Client: The target is a putative pterin-4-alpha-carbinolamine dehydratase from Bacillales. The site puts oily side chains right beside polar and charged ones, so a nanobody has to meet both kinds of surface at once. How does this one go about it?

The target sequence: MRRLDGMEIDEYVSRLSSWKLDGKFILKRYRFREFLKGVAFVNDIAELSEERQHHPFISIDYKLVTLRLTTWSAGGLTDLDFELAKKYDEIFEKYTI

The starting nanobody: QVQLQESGGGLVQPGGSLRLSCAASGFSIKKYIMSWVRQAPGEGREWVSFILSKIDFKYYADSVKGRFTIARDNVKNTLYLLMDSLKSDDTAVYYCAKIEILKSPNVKVYWGQGTQVTVSS

Predicted structure:
Amino acid sequence: MRRLDGMEIDEYVSRLSSWKLDGKFILKRYRFREFLKGVAFVNDIAELSEERQHHPFISIDYKLVTLRLTTWSAGGLTDLDFELAKKYDEIFEKYTI
Amino acid sequence: QVQLQESGGGLVQPGGSLRLSCAASGFSIKKYIMSWVRQAPGEGREWVSFILSKIDFKYYADSVKGRFTIARDNVKNTLYLLMDSLKSDDTAVYYCAKIEILKSPNVKVYWGQGTQVTVSS
Repeated sequence: MRRLDGMEIDEYVSRLSSWKLDGKFILKRYRFREFLKGVAFVNDIAELSEERQHHPFISIDYKLVTLRLTTWSAGGLTDLDFELAKKYDEIFEKYTI
Repeated sequence: QVQLQESGGGLVQPGGSLRLSCAASGFSIKKYIMSWVRQAPGEGREWVSFILSKIDFKYYADSVKGRFTIARDNVKNTLYLLMDSLKSDDTAVYYCAKIEILKSPNVKVYWGQGTQVTVSS
């Protein structure tokens, strides 16, 4: 898996909603009206991540879920990190309707 | 019928340990999100820990992180909460919960009867 350069990363981040660059990671905070919807979201995230064999760092602070992504084997961000970020946003849409 | 029966609560000294058990029947615990929830007198419910379905991802509230461990035994169909370094703030009724994600995505919670944990010197 190829590590992206800074221009490639900036381009990807510019196309995402509310994901931000933080060192070698991208991160996003998802806020939920109901705690259990956040838990259900994390369960869906975990299942997709297991299927793809690529896992974010996940933290839950009550109704706030934070995801952080990087590709450890590449030492930074790859196309896969951004593909999954888009899919995580799509999963979030289920819990906002 | 879904049934959840907690046990293992009791009176314990600060710094002590307890193991709570939740015997489940009517479903397989490995297929669902399982949780421990506690409620101290005069307070709302606090979600203490979750274990996700099918994978071994565990969540702990900050108040118990590093002291409590959630585990499940799929053969015995039993959920556990191992509590170490107990403090007076841990005094509460502890409930086992099954969490089912429904269509359009709603969440349904099935509750046990609860078991009392009292931490007192």

Consultant: All structures and outcomes here are computed predictions, and none is an experimental measurement. Numbering runs sequentially along each chain, not by an antibody scheme.

The binder's W47, F50, F57 and Y59 cover a hydrophobic patch formed by target F35, L36, V39, I58 and I60. Binder S53 hydrogen-bonds to target N43 and E47, while CDR3 reaches target K37, K94 and Y95. Each trial is made on the best design so far, the template, and compared with it.

Client: What does I101T, in CDR3, do?

Consultant: Predicted binding is essentially unchanged. Isoleucine rests against target A40 and N43, whereas the smaller, more polar threonine only grazes A40. The full bulk of isoleucine seems dispensable here. The starting design remains the template.

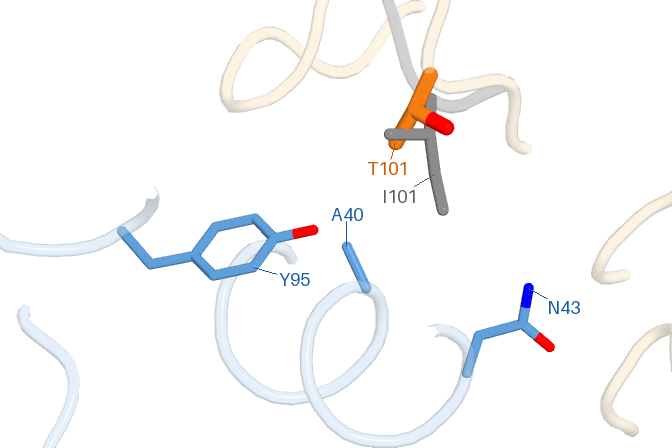
I101T near target A40, N43 and Y95, with the old side chain gray, the new one orange and target residues blue. The close-ups each come from a single predicted structure, whose polar contacts are dashed; only those that persist from model to model count as bonds in the text.

Client: And I55H, in CDR2?

Consultant: The calculation has no real preference. Histidine keeps isoleucine's contact with target A46 and adds a hydrogen bond to E50, while binder F50 loses target L36. A surface hydrogen bond competes with water, which may be why it buys so little. The template keeps I55.

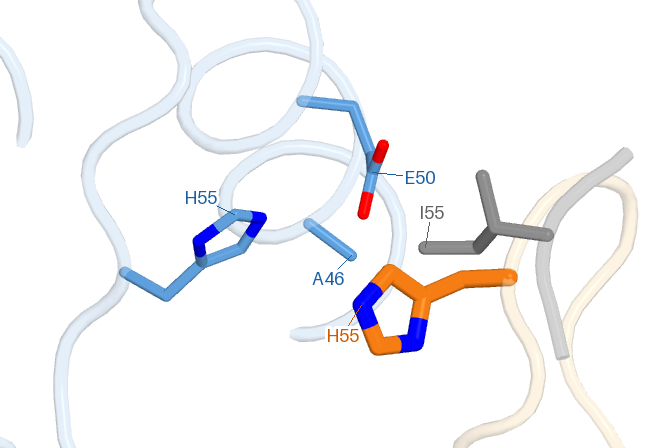
Binder mutation I55H with the target's A46, E50 and H55.

Client: What about F57V, in the same loop?

Consultant: It leaves predicted binding about where it was. The phenylalanine ring lies against target I58, and valine makes no lasting contact. In this template, losing that contact appears to cost little, but the mutation is not adopted.

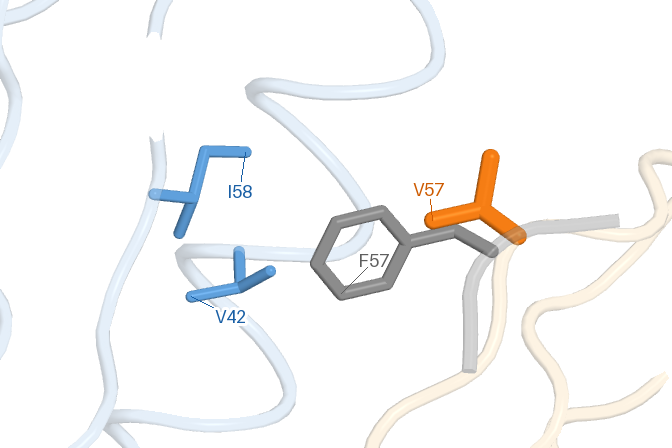
F57V beside target V42 and I58.

Client: How does L52Y in CDR2 fare together with P105W in CDR3?

Consultant: Predicted binding is reduced. Binder L52 sits against target V42 and N43, and P105 meets target K94 and Y95 while its backbone hydrogen-bonds to K37. With both replaced, the complex cannot be modelled reliably. The large rings may crowd the interface, or the loop may miss proline's stiffness. Neither mutation can be blamed alone, and both are dropped.

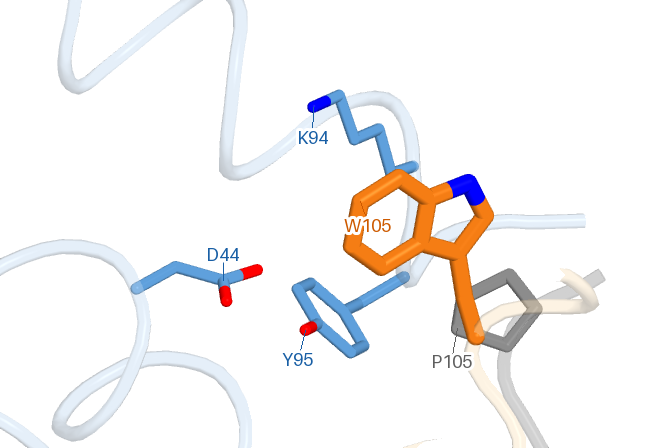
P105W with target D44, K94 and Y95.

Client: And K58R in CDR2, paired with I101V?

Consultant: This pair is favored by the calculation and enters the template. Neither lysine nor arginine at 58 holds a contact with the target, and V101 touches target A40 and N43 as isoleucine does. Elsewhere, binder F50 trades target L36 for I60, binder S53 loses its hydrogen bond to target N43, and binder P105 leaves target K94. These shifts do not clearly explain the gain, and the credit cannot be divided between the mutations.

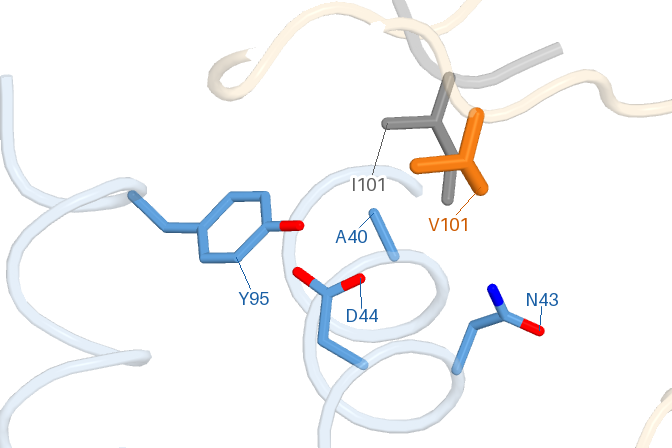
I101V among target A40, N43, D44 and Y95.

Client: What happens with F50M in CDR2 plus V107S in CDR3?

Consultant: Predicted binding is sharply reduced. In the template, F50 nestles among target F35, V39 and I60, and binder V107 lightly brushes target L36 and A40. The double mutant has no dependable placement. A flexible chain replacing a ring, or a hydroxyl replacing a nonpolar group, could weaken the cover over this patch, but the trial does not separate them. Both are discarded.

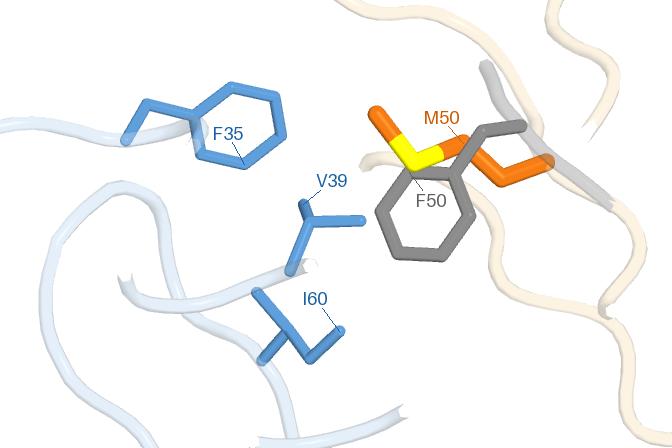
F50M with target F35, V39 and I60.

Client: What does S53P do in CDR2?

Consultant: It improves predicted binding, so P53 is carried forward. By this stage the serine has no persistent target contact, and proline only skims target N43, while binder V109 gains a contact with target L36. Proline restricts the backbone and may hold the loop in a useful shape, with no steady hydrogen bond to the target left to sacrifice.

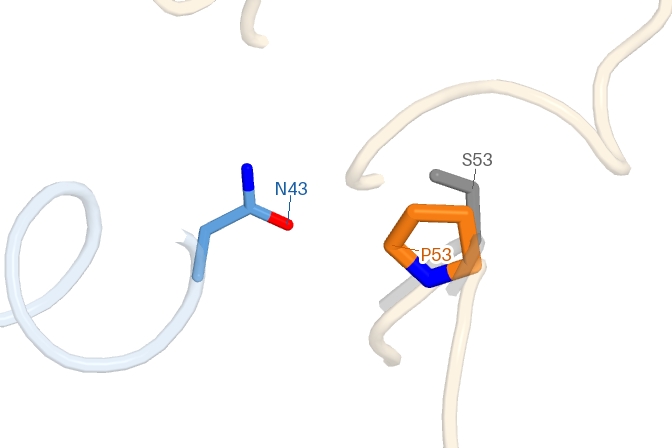
S53P next to target N43.

Client: How about V109H, in CDR3?

Consultant: The calculation strongly disfavors it. Histidine lies against target L36 just as valine does, and binder V107 gains contact with that leucine too, so the contacts alone do not explain the drop. Possibly the polar ring pays to shed water beside a side chain that offers no hydrogen bond. V109 stays.

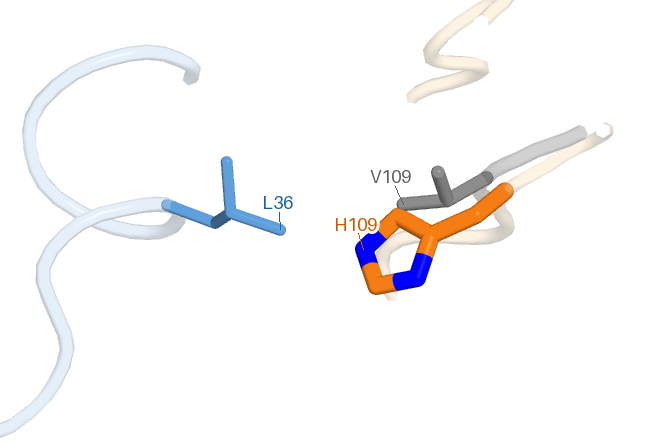
V109H beside target L36.

Client: Back at position 57, what does F57L give?

Consultant: Reduced predicted binding. The ring now spans the target's strand residues I58 and I60, whereas leucine only grazes target V42 and I60. Binder L52 gains target V42, and binder V109 loses target L36. Valine's earlier tolerance comes from a template in which the ring touches only I58, so the ring may matter more now that it reaches both isoleucines. F57 is retained.

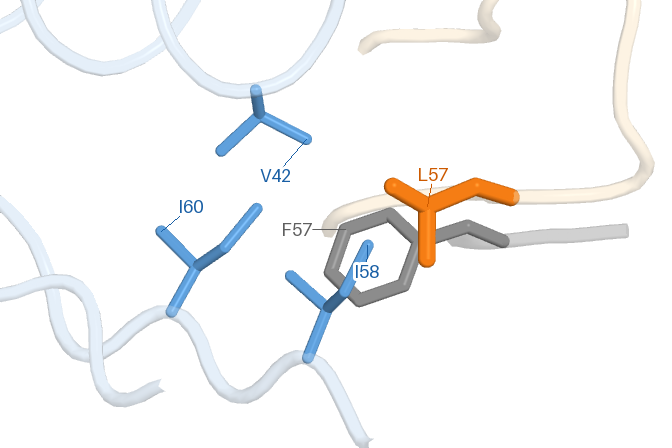
F57L with target V42, I58 and I60.

Client: And S104I, in CDR3?

Consultant: There is no appreciable change in predicted binding. Serine just reaches target Y95, and isoleucine finds no regular partner. Binder P105 gains target K94, while binder V107 replaces I99 and V109 against target L36. Added hydrophobic bulk presumably offers little without a surface to rest on. The template stays as it is.

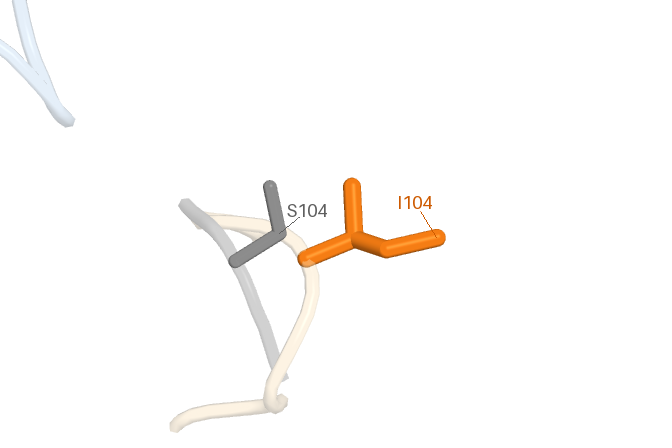
S104I, with no target residue near enough to be drawn.

Client: What comes of F50L?

Consultant: Predicted binding is improved, and L50 joins the template. Leucine keeps the contacts with target F35 and V39 but gives up I60. Binder V107 takes over from V109 at target L36, and binder L52 loses target N43. A smaller, branched side chain that is still hydrophobic may let the surfaces settle together more comfortably, suggesting that fit counts for more than reach here.

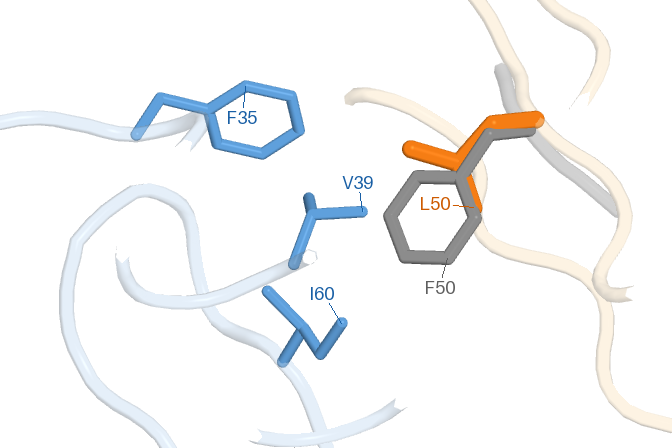
F50L among target F35, V39 and I60.

Client: What about S104G?

Consultant: It is neither favored nor disfavored by the calculation. In this template serine rests on target K94, which glycine hardly reaches. With isoleucine also neutral, the side chain at 104 seems to contribute little. Serine remains.

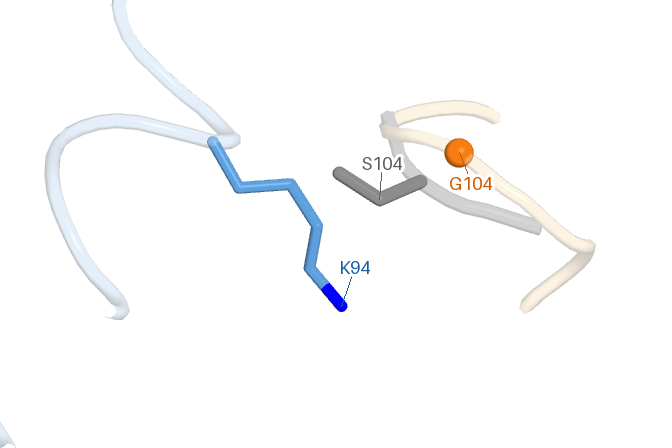
S104G near target K94.

Client: How does K54M, in CDR2, turn out?

Consultant: Predicted binding holds about level. Lysine lies against target E47, and methionine touches both E47 and E50. Binder P105 gains packing against target K37, while binder V107 loses target L36. The extra contact may offset the removal of a positive charge near two glutamates. The template keeps K54.

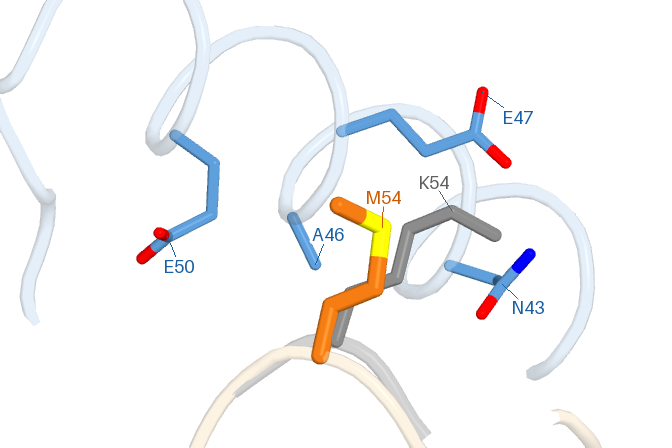
K54M with target N43, A46, E47 and E50.

Client: And Y59R, also in CDR2?

Consultant: That mutation is heavily disfavored by the calculation. Tyrosine bridges target F35 and I60, and arginine keeps only F35. The likely cost is twofold: a broad ring no longer covers both residues, and a charge arrives on a nonpolar surface. Y59 stays.

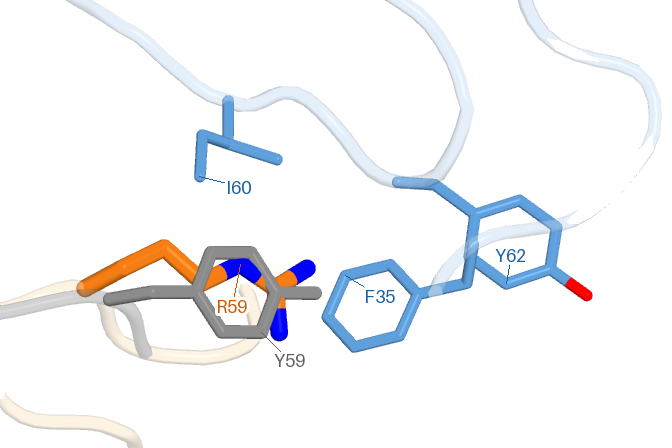
Y59R beside target F35, I60 and Y62.

Client: What is the effect of L50D?

Consultant: A large reduction in predicted binding. Leucine sits against target F35 and V39, and with aspartate no trustworthy bound arrangement emerges. The two side chains branch similarly, which points to chemistry as the cause: a carboxylate is costly to strip of water when its neighbors are hydrocarbons. L50 is kept.

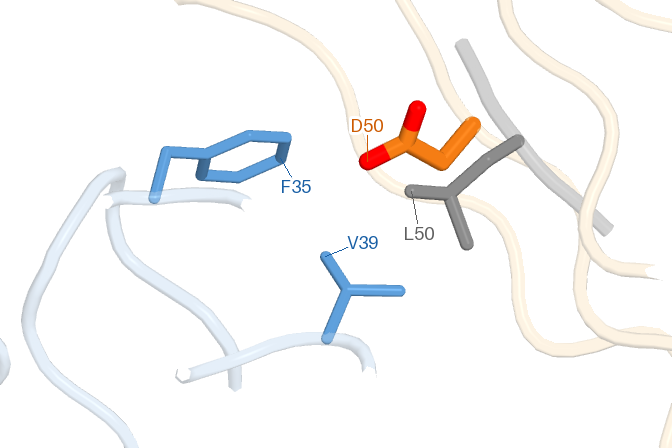
L50D with target F35 and V39.

Client: And F57A?

Consultant: Predicted binding is greatly reduced, and the template keeps its phenylalanine. Alanine loses the ring's contacts with target I58 and I60, and the effect spreads. Binder L50 and Y59 both lose target F35, and binder W47 loses target L36, although binder V109 gains it. In this template, the ring apparently helps seat its neighbors as well.

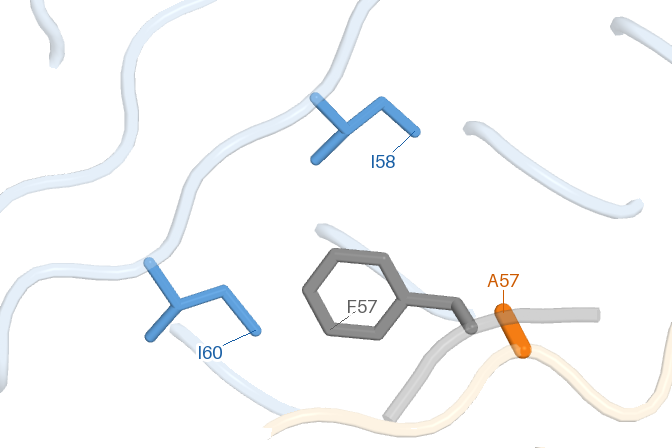
F57A near target I58 and I60.

Client: Which design comes out best overall?

Consultant: The one carrying F50L, S53P, K58R and I101V. Its predicted binding is greatly improved over the start, and its interface is modelled with confidence.

Its sequence: QVQLQESGGGLVQPGGSLRLSCAASGFSIKKYIMSWVRQAPGEGREWVSLILPKIDFRYYADSVKGRFTIARDNVKNTLYLLMDSLKSDDTAVYYCAKIEVLKSPNVKVYWGQGTQVTVSS

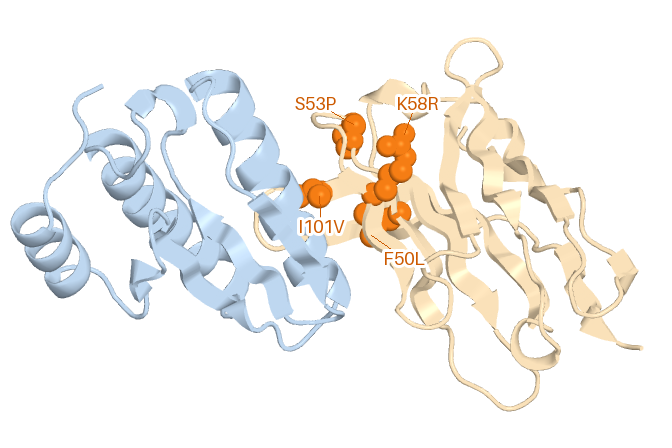
The whole final complex, with the target pale blue, the binder pale orange and the side chains that differ from the start as orange spheres.

Client: So what does this target want from a binder?

Consultant: The predictions favor a well-fitted hydrophobic cover over target F35, L36, V39, I58 and I60. On the binder, that means leucine in preference to phenylalanine at 50, tyrosine at 59, and phenylalanine at 57, particularly once that ring spans both target isoleucines. Binder W47, I33 and V107 complete the cover, though none is tested alone.

Around this core, the calculation favors proline at binder position 53, and R58 with V101 as a pair. Binder P105 keeps its backbone hydrogen bond to target K37, but its separate worth is unknown. Binder positions 54, 55 and 104 tolerate the mutations tried, and added contacts with target E50 bring no predicted gain.

The predictions argue against aspartate at binder position 50, arginine at 59, histidine at 109, and the pairs L52Y with P105W and F50M with V107S. Above all, they favor keeping charge off the hydrophobic patch and leaving the ring at 57 in place when it covers both target I58 and I60.